# Design review: a helical minibinder against Nitrososphaerota Hsp20

Target, heat shock protein Hsp20 from Nitrososphaerota (possibly a single domain): MTKDQKPQFKAREAEAKNWVYDLIKGDNQFVFVAEVPGPDDKIMVRLIDGILYVRGSGGFSKEVIIEGSNEMQISDFKYRNGVLTLKIN

Starting minibinder, 94 residues: GPELSEEEAEALVEKFVDRLEAFLDIVREYRREGEFSKSLAASLERMIEEAFARFLRELRRLAEEHGDRFSDAARELRGRYRRALRELRELAAA

Modelled complex:
Amino acid sequence: MTKDQKPQFKAREAEAKNWVYDLIKGDNQFVFVAEVPGPDDKIMVRLIDGILYVRGSGGFSKEVIIEGSNEMQISDFKYRNGVLTLKIN
Amino acid sequence: GPELSEEEAEALVEKFVDRLEAFLDIVREYRREGEFSKSLAASLERMIEEAFARFLRELRRLAEEHGDRFSDAARELRGRYRRALRELRELAAA
Repeated sequence: MTKDQKPQFKAREAEAKNWVYDLIKGDNQFVFVAEVPGPDDKIMVRLIDGILYVRGSGGFSKEVIIEGSNEMQISDFKYRNGVLTLKIN
Repeated sequence: GPELSEEEAEALVEKFVDRLEAFLDIVREYRREGEFSKSLAASLERMIEEAFARFLRELRRLAEEHGDRFSDAARELRGRYRRALRELRELAAA
């Protein structure tokens, strides 16, 4: 198990060029779109204290700081063909 | 024979096409639900560009592994990429 031995600096992961995602801020919500290895039953997401935790197959594990999301929840989850879409509000 | 390498290249192209359709479906869904935004479209365009770059790199890795250029697969990746961007931009302009 090497998940905690990876470079775990959030700034590096947020700026890393090896994970394709984006966070779209709306009026009172965020839309999160990311490439995550599946299948869909291997996808796990949690939003805790403004940090979005994303798990996928093959030990995929990423964390994203979402400023302004501390009082929000994941309200929608969709995964298709390697693309995860979340609504957070 | 090395024709298993052709199957791998074709599988990579198919996976890319499926990925593109997933991105485009997000735009279609959000437009249908009245939640579409220019920010969403810009983000998806960038993600499609990054996906294309990554799938091309993977194809090049296969090419090195098998000693093959996979020129038809590369051409297909580029064609599908251009088509997807064109569709995204048309959806975003409406």

The site lay mainly on the target's strands, where nonpolar V20, I24, V31, V33 and V83 were accompanied by charged D22, E35, R80 and K87. Binder helix 1 ran past target N81, V83 and V31, while helix 2 covered the stretch from V20 to I24. All structures and changes in binding were computational predictions, and none was checked by experiment.

Each step started from the template, the best design up to that point. Replacements always refer to binder residues.

## The helices over target D22, V83 and K87

Step 1, S43->N, was predicted to weaken binding greatly. On helix 2, the serine had hydrogen-bonded to target D22 and rested against D22 and I24. The larger asparagine may have fitted poorly, but no reliable complex emerged to show how.

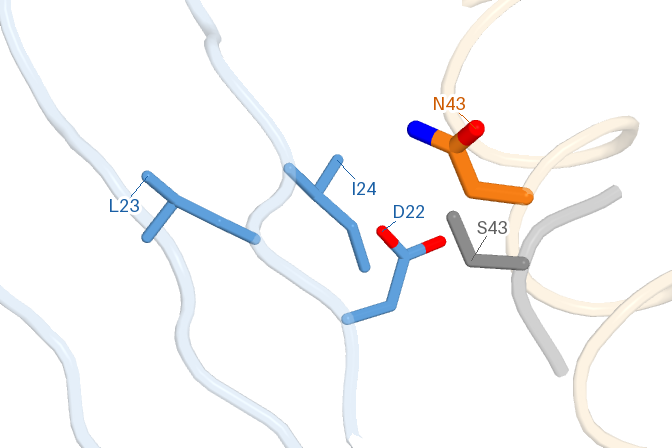
S43->N near target D22, L23 and I24, with the old side chain in gray, the new one in orange and target residues in blue. In every panel, a dashed line is a polar contact in that particular model; the text goes by what most predictions agree on, which may be fewer bonds.

In step 2, A22->W was computed to be strongly unfavorable. The helix 1 alanine had sat against target V83, and the variant could not be placed with confidence. An indole ring was probably too bulky for a space that had held a methyl group.

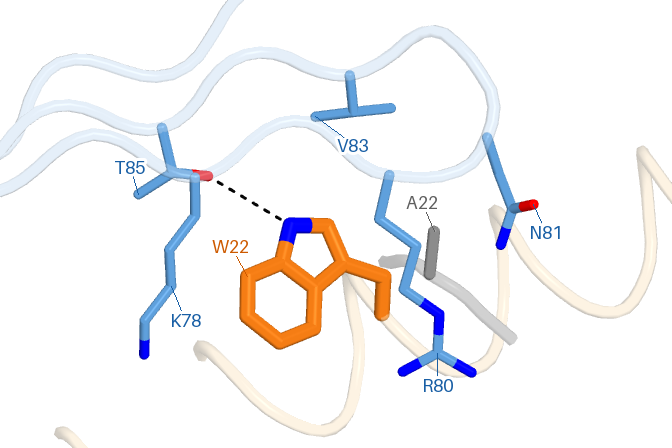
A22->W beside target R80, N81, V83 and T85.

Step 3 made E33->R, which was expected to help and became the template. This helix 1 position exchanged a salt bridge with target K87 for one with target D76. The arginine lay close to the like-charged K87, and binder Y30 lost its contact with that lysine, so the new pairing apparently outweighed both costs.

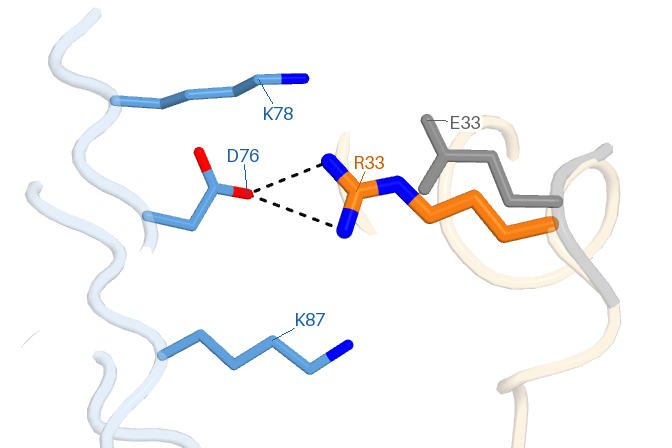
E33->R among target D76, K78 and K87.

## Helix 2 along target D22 and E35

E58->L, in step 4, was predicted to weaken binding sharply. The glutamate had made no lasting contact, and the leucine only grazed target R12. The binder shifted, losing the contact of its A22 with target R80 and the hydrogen bond from its R46 to the target Y21 backbone. The local contacts did not explain the shift.

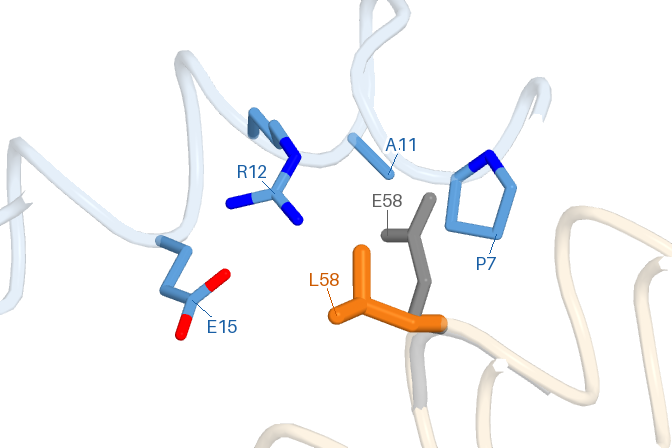
E58->L near target A11, R12 and E15, with the old binder overlaid on the new pose.

Step 5 tried R46->G, a replacement expected to hurt. Arginine had formed a salt bridge with target D22 and a hydrogen bond to the Y21 backbone, and glycine supplied neither. Those losses were the likely cause, perhaps compounded by glycine's tendency to loosen a helix.

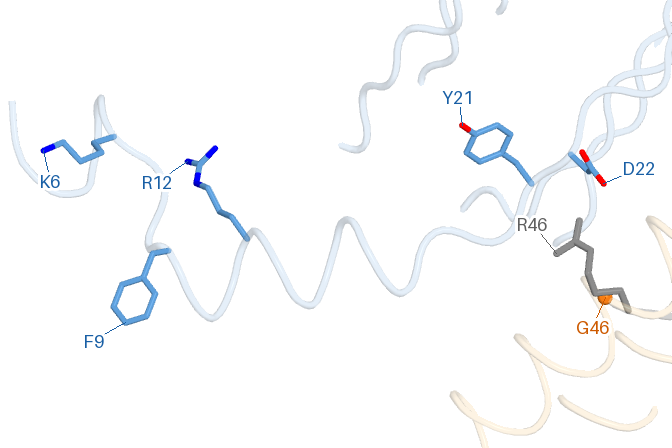
R46->G with target R12, Y21 and D22.

Step 6 combined R54->K/R61->E; the pair was computed to be favorable, and both were carried forward. Lysine kept the salt bridge to target E35, while position 61 had no steady partner before or after. Binder M47 gained contact with target D22 and lost A34, binder F23 left target E35, and binder R46 lost its backbone hydrogen bond. These mixed changes offered no clear explanation, and neither replacement could be credited alone.

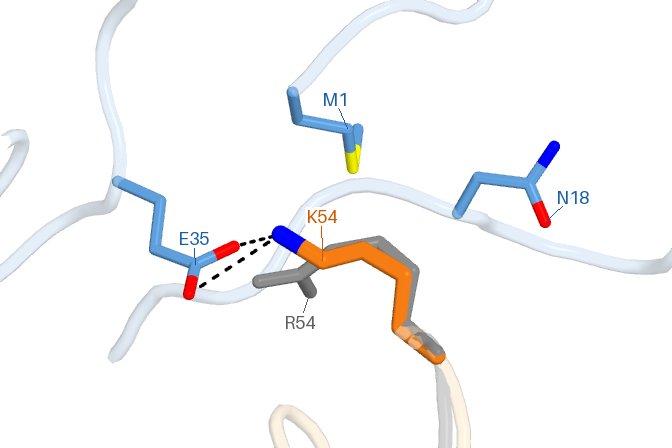
R54->K near target M1, N18 and E35, with the old binder overlaid on the new pose.

With S43->R in step 7, binding was predicted to weaken. Arginine replaced serine's hydrogen bond to target D22 with a salt bridge, reached the L23 backbone and still touched I24. The contacts looked richer and so did not account for the result; accommodating a long side chain here may have cost more than they returned.

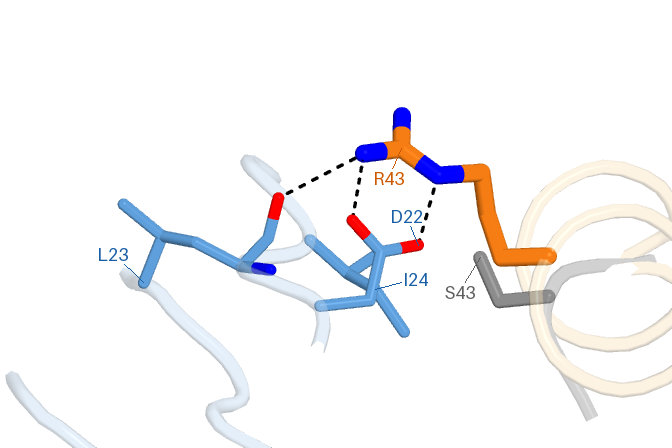
S43->R beside target D22, L23 and I24.

Step 8, R57->G, was computed to be about neutral and was not kept. The arginine had only brushed target N18, so there was little interaction for glycine to lose.

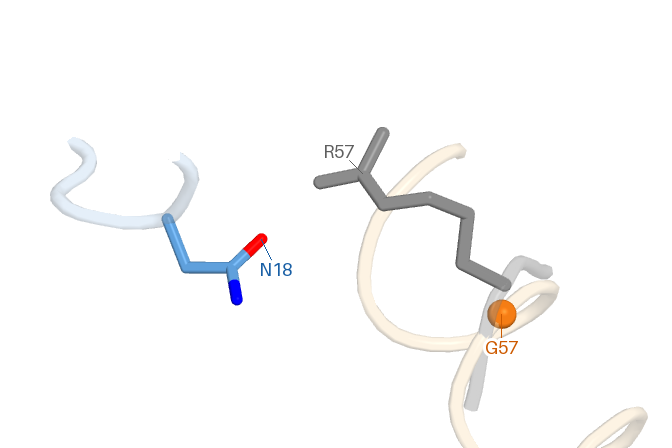
R57->G near target N18.

A51->S followed in step 9, was predicted to strengthen binding and entered the template. Alanine had made only glancing contact with target V20 and E35, whereas serine hydrogen-bonded to E35. Binder F23 also regained target E35, and binder M47 regained A34. A small hydroxyl plausibly gave the carboxylate a partner without crowding the neighboring side chains.

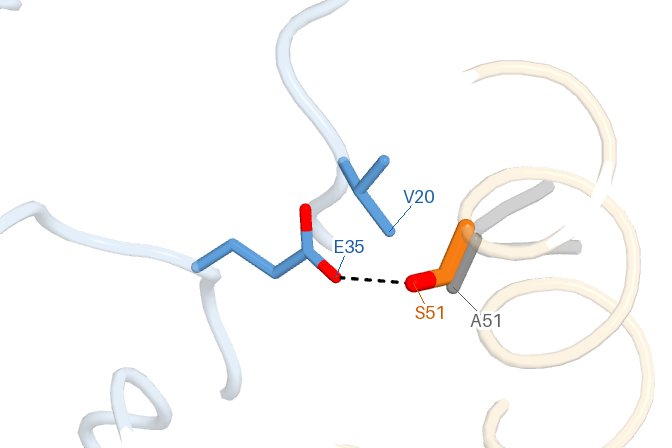
A51->S with target V20 and E35.

## The surface around target I24, V31 and V33

In step 10, M47->I was expected to make little difference, and the template kept methionine. From helix 2, isoleucine still covered target V20, Y21, D22 and V33 but missed A34, while binder F23 picked up V33. Another sizeable nonpolar side chain apparently did much the same job.

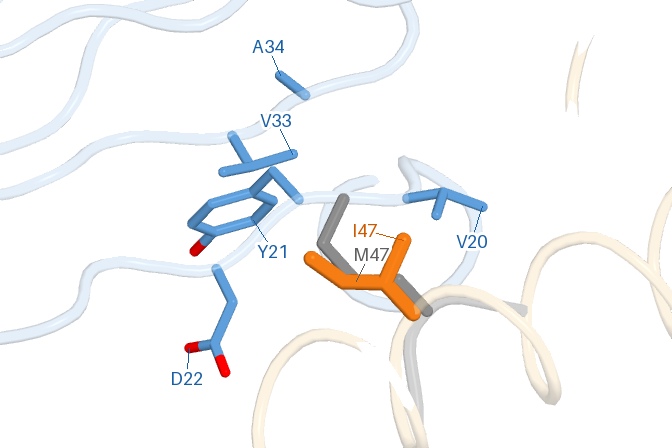
M47->I against target V20, Y21, D22, V33 and A34.

Step 11 paired Y30->F/E76->A, which left predicted binding about the same and was not adopted. Phenylalanine lay against target V31 as tyrosine had, suggesting that the ring mattered more than its hydroxyl. Binder position 76, on helix 3, had no steady target contact in either form, and binder M47 lost its contact with A34.

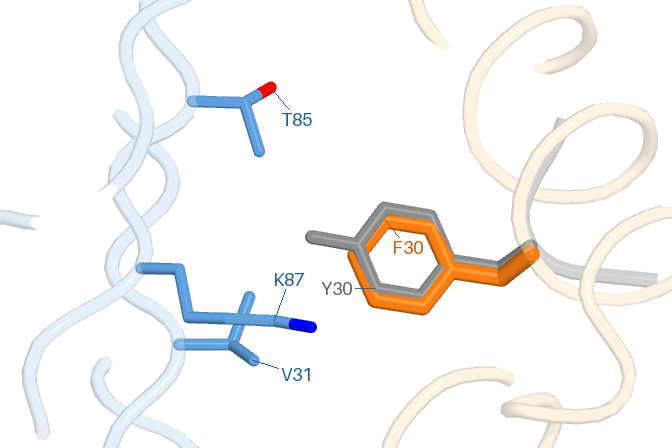
Y30->F near target V31, T85 and K87.

L40->S/M47->V, step 12, was computed to be highly unfavorable. On helix 2, leucine had packed against target I24, which serine scarcely reached. Valine kept target Y21 and D22 but gave up V20, V33 and A34, although binder F23 gained V33. Reduced nonpolar coverage was the likely cause, with the share of each replacement unknown.

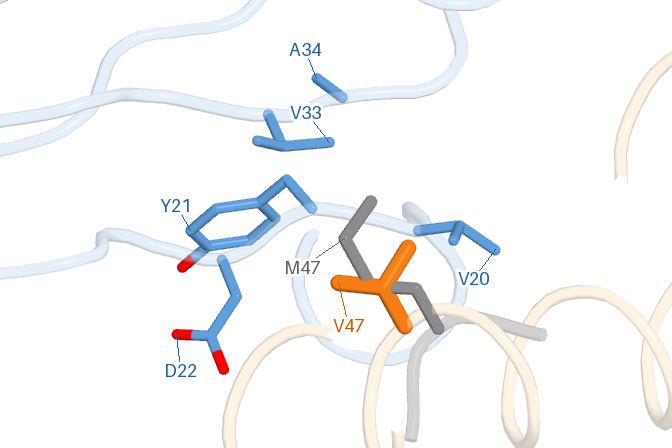
M47->V with target V20, Y21, D22, V33 and A34.

Step 13 introduced S43->R/R46->Y and was expected to hurt badly. R43 again engaged target D22 and the L23 backbone, but tyrosine lost the R46 salt bridge to D22 and found no other partner. Binder L40 left target I24 and binder M47 left A34, while binder L44 gained V33. The drop exceeded that for S43->R alone, consistent with a useful role for R46, though the templates differed.

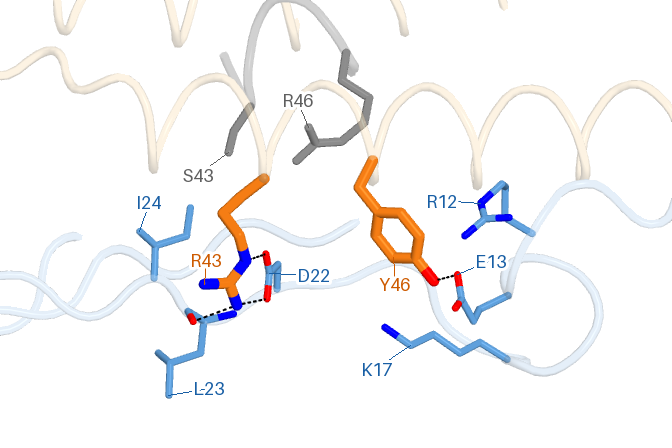
S43->R/R46->Y near target K17, D22, L23 and I24.

For Y30->H/S43->N in step 14, binding was predicted to weaken greatly. The smaller, more polar histidine barely reached target V31. Asparagine kept serine's contacts with target D22 and I24 and added a hydrogen bond to the L23 backbone. Elsewhere, binder R33 approached the like-charged target K78, and binder M47 lost A34. Because S43->N had already fared poorly alone, the histidine's own cost remained uncertain.

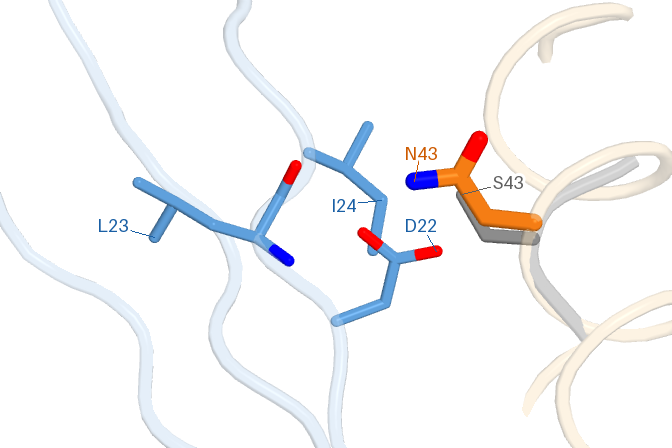
S43->N beside target D22, L23 and I24.

Step 15, M47->R, was computed to be very unfavorable. Methionine had spanned the largely nonpolar patch around target V20, V33 and A34, and the variant yielded no dependable binding arrangement. Burying a charge there was probably too costly, even with acidic target residues nearby.

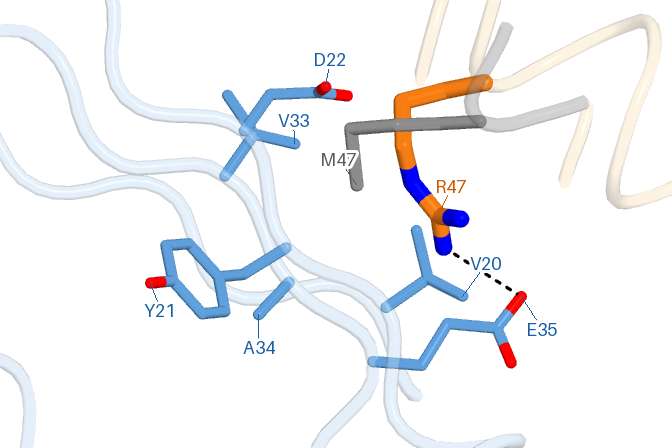
M47->R among target V20, D22, V33, A34 and E35.

## The binder's N-terminus and the contact with target E35

P2->L, in step 16, was expected to have essentially no effect and was set aside. At the start of helix 1, neither proline nor leucine made lasting contact with the target.

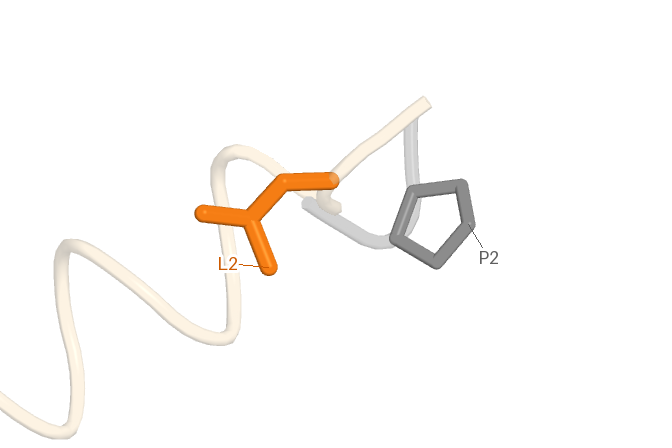
P2->L with the old binder overlaid on the new pose and no target residue near enough to draw.

In step 17, S51->N was predicted to weaken binding substantially. Asparagine still hydrogen-bonded to target E35, but binder R19, F23 and M47 lost their packing against target G82, E35 and D22, respectively. The larger amide seemed to preserve the bond at the expense of the surrounding fit.

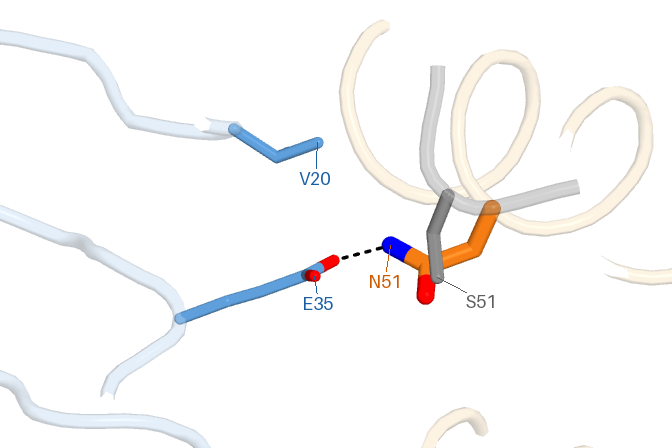
S51->N with target V20 and E35.

## The whole interface

The best design was the template established in step 9: GPELSEEEAEALVEKFVDRLEAFLDIVREYRRRGEFSKSLAASLERMIEESFAKFLRELRELAEEHGDRFSDAARELRGRYRRALRELRELAAA

It carried E33->R/A51->S/R54->K/R61->E and was computed to be far more favorable than the starting design, with a confidently modelled interface.

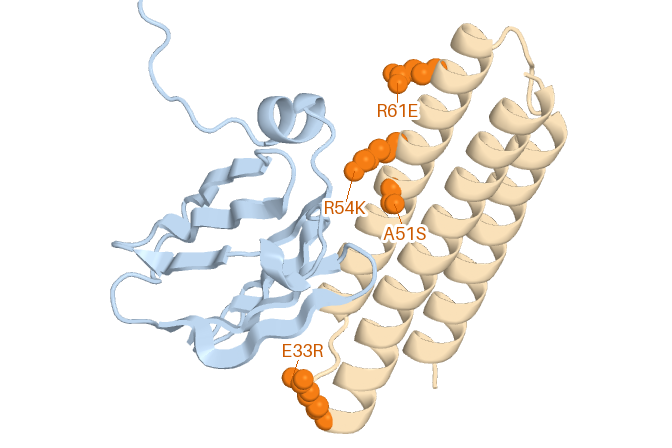
The final complex, with the target in pale blue, the binder in pale orange and side chains that differ from the start as orange spheres.

The predictions favored a nonpolar center with a sizeable hydrophobic residue, methionine or isoleucine, at binder position 47 over target V20 and V33. Binder L40 covered target I24, and a tyrosine or phenylalanine ring at position 30 covered V31, although both positions were varied only in pairs. Binder A22 and F23 lay against target V83, where position 22 appeared to need a small side chain.

Around that center, they favored small hydrogen-bonding residues supported by positive charges: binder S43 and R46 at target D22, and binder S51 and a basic residue at 54 at target E35. Binder R33, paired with target D76, was preferred to glutamate. The contacts of binder D18, R19, D25 and E35 with target N81, E35, R80 and K87, respectively, were present at both start and finish but were never tested directly.

The predictions disfavored bulk at binder position 22, asparagine or arginine at 43, asparagine at 51, arginine at 47, loss of R46, and shrinking 40 and 47 together. Leucine at 58 was also disfavored, despite lying outside the main contacts. An added hydrogen bond seemed worthwhile only when the side chain carrying it fitted the available space.